Interviewer: The target is an MGMT family protein from Vibrionaceae, or possibly one domain of it. Its sequence is: MKWNQLLDLLKSSLPLGSITTYGELSDHLFGHREGGQSVRSMLQAAVDSDFTNSRFTNRVIYTNGKVADVNGQIYQLEAEGIEIKDNRVDLSKVKLVTF

The starting binder is a nanobody: QVQLVESGGGMVQPGGSLRLSCAASGFTFSIYRMSWVRRAPGKGPEWVSTIAIVPGGTNYADSVKGRFTISRDNAKNTLYLQMNSLKPEDTALYYCAATLFRGLPDHWGQGTQVTVSS

A model of the two together, with the target as the first chain:
Amino acid sequence: MKWNQLLDLLKSSLPLGSITTYGELSDHLFGHREGGQSVRSMLQAAVDSDFTNSRFTNRVIYTNGKVADVNGQIYQLEAEGIEIKDNRVDLSKVKLVTF
Amino acid sequence: QVQLVESGGGMVQPGGSLRLSCAASGFTFSIYRMSWVRRAPGKGPEWVSTIAIVPGGTNYADSVKGRFTISRDNAKNTLYLQMNSLKPEDTALYYCAATLFRGLPDHWGQGTQVTVSS
Repeated sequence: MKWNQLLDLLKSSLPLGSITTYGELSDHLFGHREGGQSVRSMLQAAVDSDFTNSRFTNRVIYTNGKVADVNGQIYQLEAEGIEIKDNRVDLSKVKLVTF
Repeated sequence: QVQLVESGGGMVQPGGSLRLSCAASGFTFSIYRMSWVRRAPGKGPEWVSTIAIVPGGTNYADSVKGRFTISRDNAKNTLYLQMNSLKPEDTALYYCAATLFRGLPDHWGQGTQVTVSS
């Protein structure tokens, strides 16, 4: 299943306190940046299979820094030391992983 | 120990075909973007093609579009380059490369020589 491959990528590349974006993952997975909805669906499928996968999927946010706050995302990111204001992360102040 | 080992190079006449292989070991092949890069005599490296980690994510340099096909088999940890309608300007040392993070490839092979001449 393709979401297993995405989950393996997140586990291998995103340590605690780091983040990436849907656009970065789309480009790495598909070779283009238009697959954000597919990435989001794959992340949710991983969480639906086992909620503890949210530890890794919660480190994915929108390219503009917006946080959707599903699956306890804001609580987790703040506990990992990431500052969030108005459901948005300042991408210049965080460890942003790019692919 | 990480290894990328290219094979399938050789000498071929213009208009001919070759299929290159790159066998990978020592890392999680299936999460890396894979590329072919070539170096012609006296020239710097030239990017040839890249394949993403899921089907349909291929890109090619303009000079090889329609003639070369990149593919991968994640179950066999192998990258391929099918080269058709070869031209003398395709003569080069062909390297496979694996990239996870944005920037320079993390792993390189030693290269396989392709020579196209009459």

Where does it sit?

Designer: On a largely helical surface that includes target Q5, L9, S13, E24 and H28 to F30, along with the target's tail, V97 to F99. All structures and binding effects here are inferred by computation, not observed. Numbering runs sequentially along each chain, not by an antibody scheme.

Interviewer: Is R102K, in the binder's CDR3, likely to strengthen binding?

Designer: No, it is probably neutral, so the start remains the incumbent. Lysine keeps the backbone hydrogen bond with target T98 and the packing against T98 and F99. It gives up a salt bridge to target E24 but also escapes the like charge of target R33, and those effects may cancel.

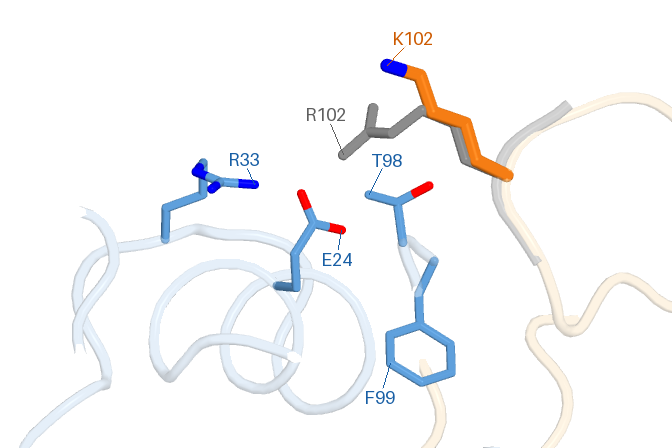
R102K beside target E24, R33, T98 and F99, with the old side chain gray, the new one orange and target residues blue. Here and below, any dashes link polar atoms that lie close in one sampled model; some don't hold up in repeat predictions, and the text doesn't count them.

Interviewer: After I53N, in CDR2, does binding go down?

Designer: Yes, predicted binding drops sharply. Isoleucine lies against target Q5, H28 and L29, and its backbone hydrogen-bonds to Q5. With asparagine, no reliable binding pose emerges. A polar amide probably suits this partly greasy spot poorly, and I53 stays.

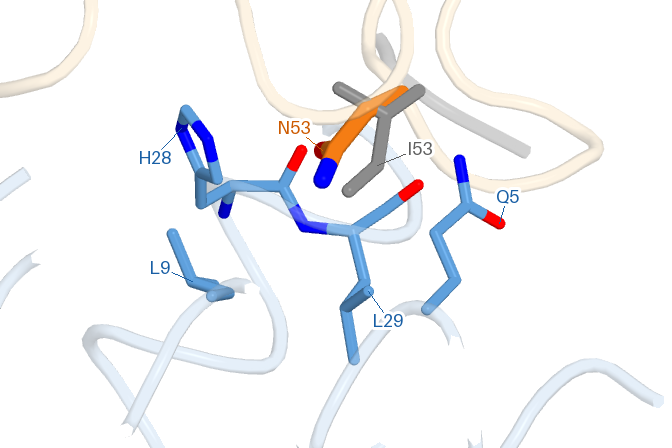
I53N laid onto the incumbent's pose, with target Q5, L9, H28 and L29.

Interviewer: Is S30D, in CDR1, an upgrade?

Designer: No, a predicted downgrade, so it is dropped. The serine's backbone hydrogen-bonds to target Q5, whereas the aspartate variant cannot be placed with confidence. Negative charge may be unwelcome here, though a backbone contact alone doesn't explain the loss.

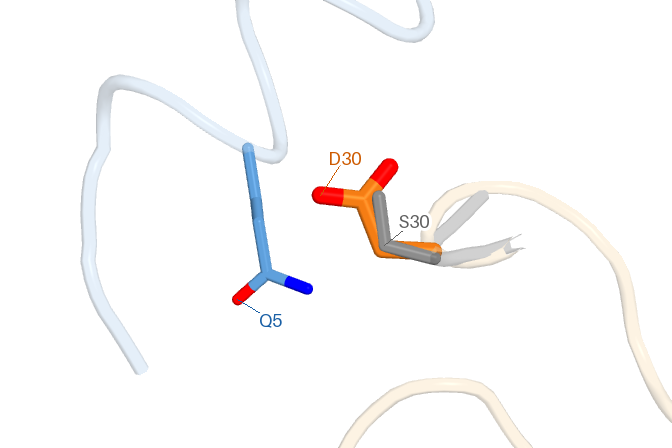
S30D with target Q5.

Interviewer: Are F101H and L104R, together in CDR3, likely to make the binder stickier?

Designer: No, binding is likely about unchanged, and neither is kept. Phenylalanine rests against target S13, V97 and F99. Histidine retains S13 and trades the other contacts for a hydrogen bond to the target's T98 backbone, which may compensate. Binder L100 also loses touch with F99. Position 104 makes no lasting contact with either side chain.

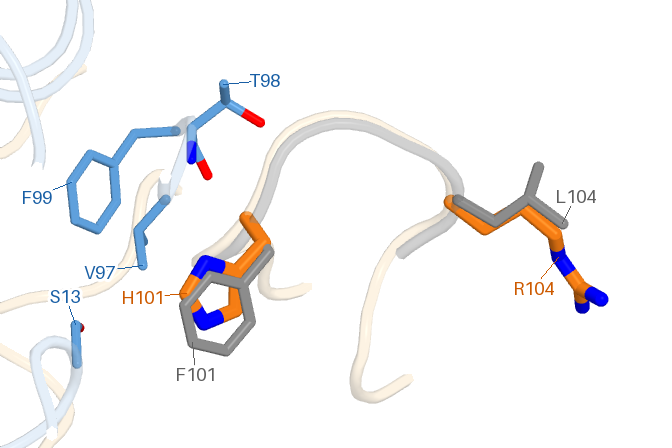
F101H and L104R with target S13, V97, T98 and F99.

Interviewer: Would I53Y with V54L, in CDR2, bind any differently from the incumbent?

Designer: Yes, far more weakly by prediction, so both are discarded. In the incumbent, these residues cover target H28, L29 and F30, and V54 forms a backbone hydrogen bond with L29. The variant has no dependable pose. Larger side chains may crowd this close approach, but neither edit can be blamed alone.

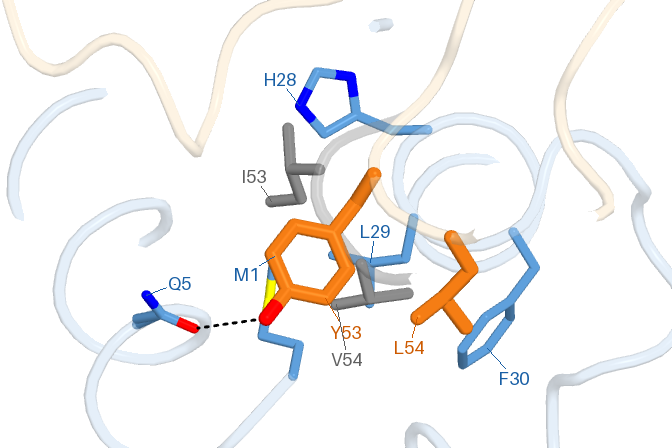
I53Y and V54L with target M1, Q5, H28, L29 and F30.

Interviewer: Is S30T in CDR1, with I53V in CDR2, likely to strengthen binding?

Designer: Yes, likely, and this variant becomes the incumbent. Threonine preserves the backbone bond to target Q5. Valine lets go of Q5, still nestles against target H28 and L29, and gains a backbone-to-backbone hydrogen bond with H28. The shorter side chain may let the loop settle closer, although the credit belongs to the pair.

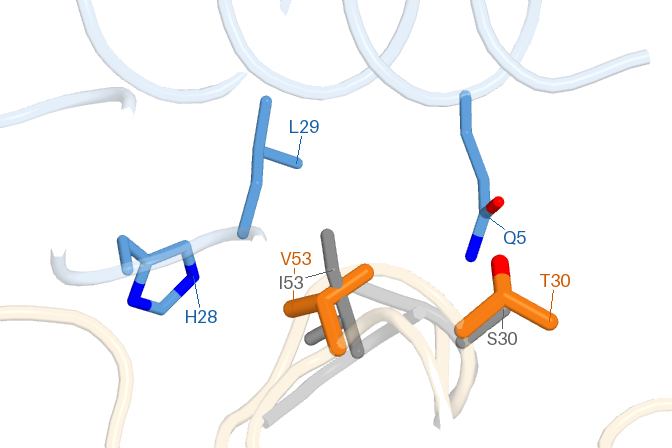
S30T and I53V with target Q5, H28 and L29.

Interviewer: Does binding fall after I31F, in CDR1?

Designer: No, it is predicted to rise greatly instead, and F31 is carried forward. Like isoleucine, phenylalanine contacts target D8 and L9 and bonds through its backbone to H28, but it also reaches S12. Broader coverage of that helix by the ring plausibly outweighs the loss of binder T30's bond to target Q5.

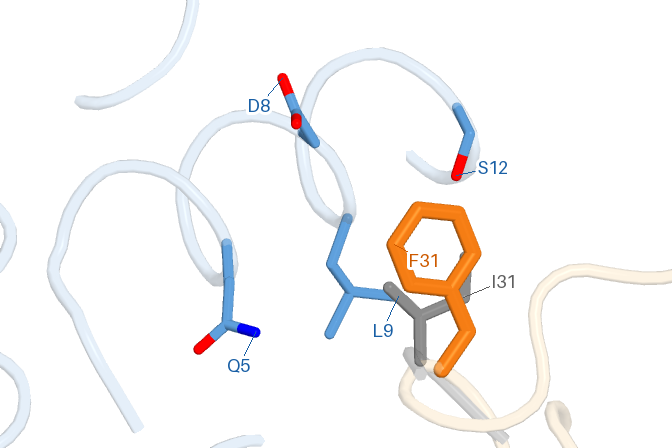
I31F with target Q5, D8, L9 and S12.

Interviewer: Is Y32S, next door, an upgrade?

Designer: No, a large computed downgrade, so tyrosine stays. It only grazes target H28, yet serine leaves the binder without a convincing pose. So slight a contact doesn't explain that. Perhaps the ring supports the shape of CDR1.

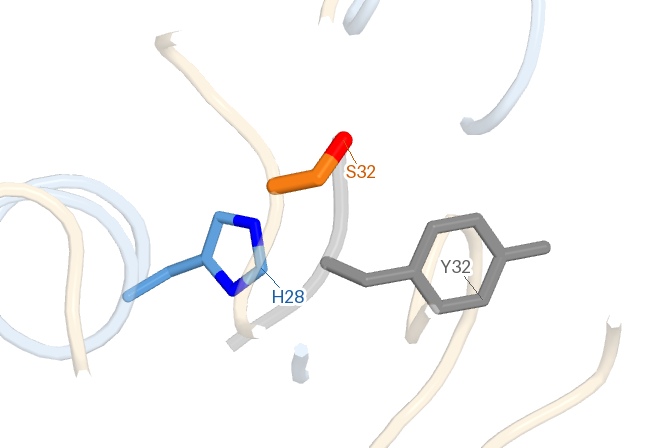
Y32S with target H28.

Interviewer: Is R33W, in the binder's CDR1, likely to make it stickier?

Designer: No, likely far less sticky, and arginine is retained. It hydrogen-bonds to target H28, while the tryptophan variant finds no clear placement. A rigid, bulky ring probably cannot reproduce the bond made from the tip of a flexible arginine.

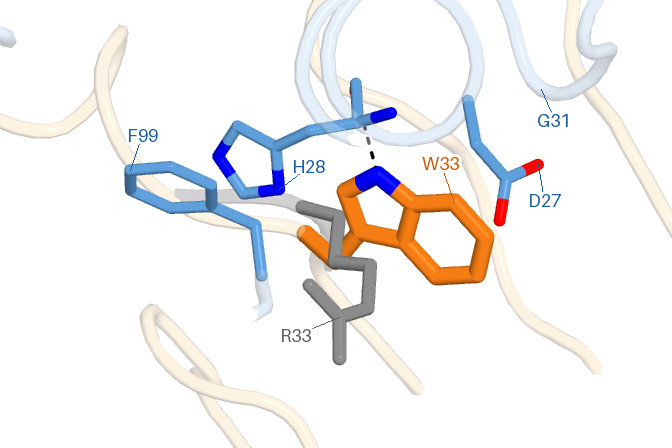
Binder R33W with target D27, H28, G31 and F99.

Interviewer: Would L100I with R102F, in CDR3, change how well it binds?

Designer: Yes, it is expected to bind much more weakly, so the incumbent stands. L100 leans on target F99, and R102 engages target E24, T98 and F99. With both replaced, the pose is uncertain. Branching near the backbone at 100, or an uncharged ring at 102, could be responsible. The lost salt bridge alone seems insufficient, since lysine does without it.

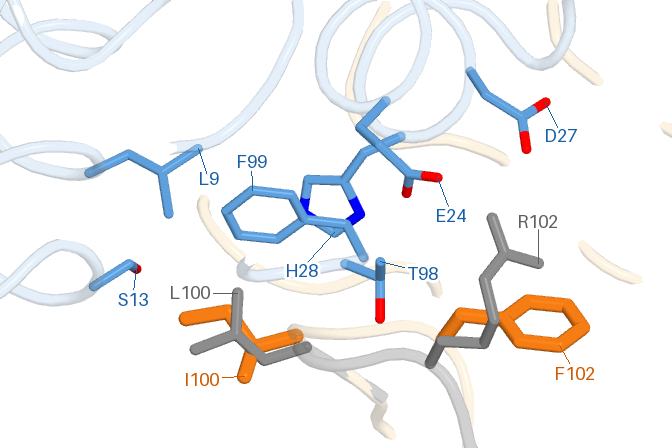
L100I and R102F laid onto the incumbent's pose, with target residues including E24, T98 and F99.

Interviewer: Is L100Y likely to strengthen binding?

Designer: No, it is probably neutral, and it is not adopted. Tyrosine maintains leucine's contact with target F99 and adds a hydrogen bond to target S13. That bond may only repay the cost of taking the hydroxyl out of water.

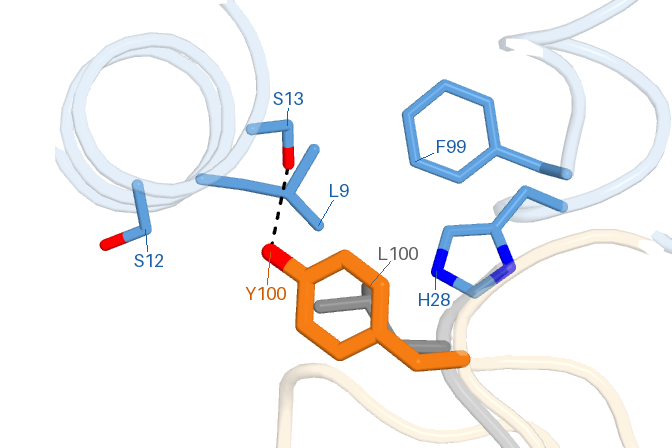
L100Y with target L9, S12, S13, H28 and F99.

Interviewer: After T99Q, in CDR3, does binding go down?

Designer: Yes, steeply in the predictions, so threonine stays. Binder T99 merely brushes target H28, and the glutamine variant has no trustworthy pose. The contacts offer little explanation, though a longer side chain might disturb the base of the loop.

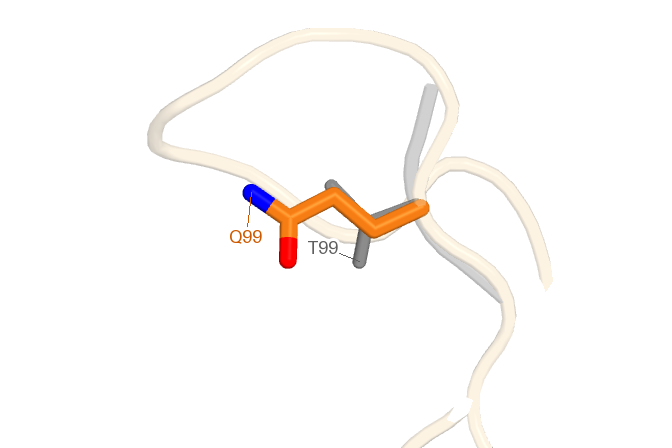
T99Q laid onto the incumbent's pose, with no target residue close enough to draw.

Interviewer: Is G57S, in CDR2, an upgrade?

Designer: No, a modelled downgrade, and glycine remains. It hardly meets target F30, whereas serine hydrogen-bonds to that residue's backbone. However, binder V53 loses its backbone bond with target H28, and binder R102 comes off target F99. The new bond seems to cost a better fit elsewhere.

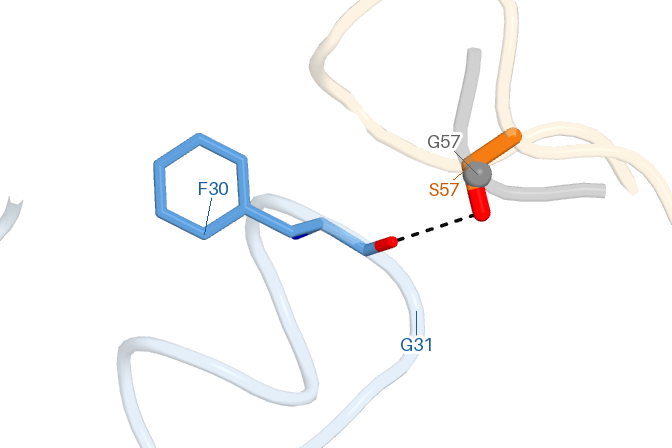
G57S with target F30 and G31.

Interviewer: Is L100R, in CDR3, likely to make the binder stickier?

Designer: Yes, likely much stickier, making this the new incumbent. Arginine still lies against target F99 and adds hydrogen bonds to target S12 and S13, although binder R102 loses its F99 contact. Its long stem can stand in for leucine while its tip spans the serines, which may explain the advantage over tyrosine, which bonds only to S13.

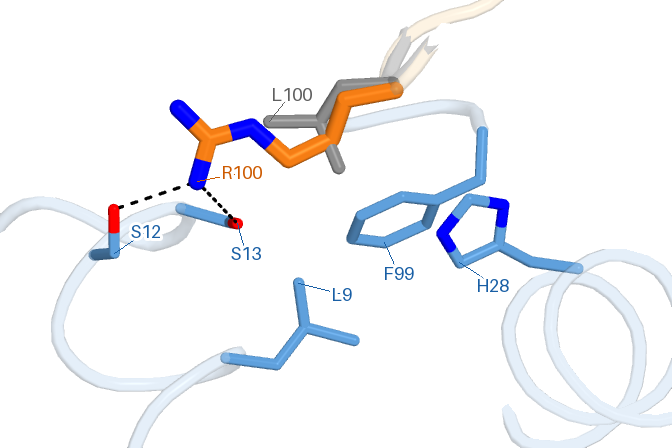
L100R with target L9, S12, S13, H28 and F99.

Interviewer: Would F101L, beside it, bind any differently from the incumbent?

Designer: Yes, it is predicted to bind more weakly, so F101 is kept. The ring spans target S13, V97 and F99, while leucine reaches only F99. Leucine apparently gives up coverage without the compensating hydrogen bond that histidine makes.

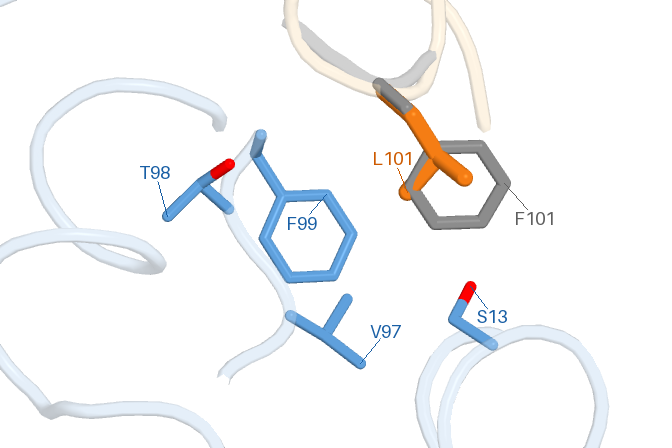
F101L with target S13, V97, T98 and F99.

Interviewer: Is V53L in CDR2, with R102K in CDR3, likely to strengthen binding?

Designer: No, the pair probably weakens it and is not kept. Leucine matches valine's current contacts, touching target M1, H28 and L29 and bonding to the H28 and L29 backbones. Binder V54 gains contact with M1. Lysine again loses the salt bridge to target E24 and avoids target R33, while picking up F99. Its earlier neutrality casts suspicion on leucine's bulk, but CDR3 has changed since, so the cause is unresolved.

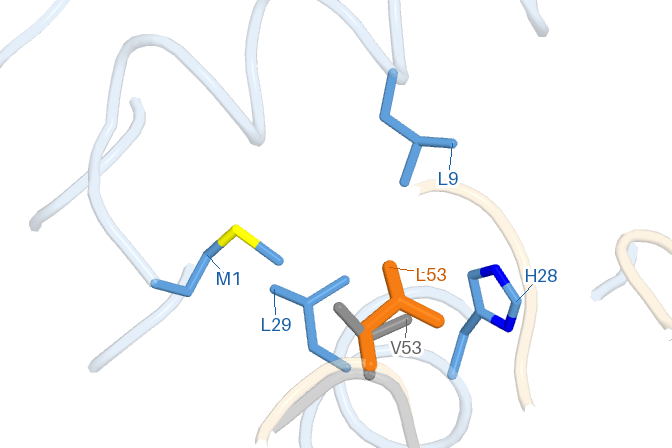
V53L with target M1, L9, H28 and L29.

Interviewer: Which variant ranks best overall?

Designer: The one carrying S30T, I31F, I53V and L100R. It has a confidently modelled interface and is predicted to bind far better than the start: QVQLVESGGGMVQPGGSLRLSCAASGFTFTFYRMSWVRRAPGKGPEWVSTIAVVPGGTNYADSVKGRFTISRDNAKNTLYLQMNSLKPEDTALYYCAATRFRGLPDHWGQGTQVTVSS

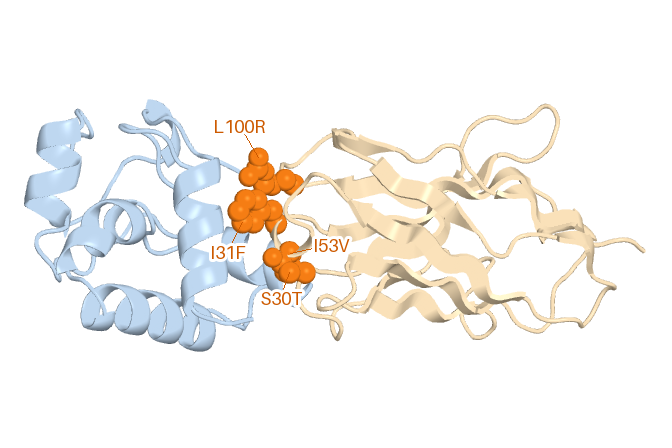
The whole final complex, with the target pale blue, the binder pale orange and side chains that differ from the start as orange spheres.

Interviewer: What does this target want from a binder?

Designer: In CDR1, the predictions favor an aromatic ring at 31 against target D8, L9 and S12, and arginine at 33 bonding to target H28. In CDR2, they favor compact hydrophobic residues at 53 and 54, whose backbones pair with target H28 and L29. In CDR3, they favor arginine at 100 to reach target S12 and S13, and phenylalanine at 101 across target V97 and F99. Arginine at 102 holds the target's T98 backbone, with lysine tolerated in the starting design.

They disfavor aspartate at 30, tryptophan at 33, asparagine at 53, leucine at 101, L100I paired with R102F, and the variants that add bulk around 53. They also favor leaving binder Y32, G57 and T99 in place, however little those residues touch the target.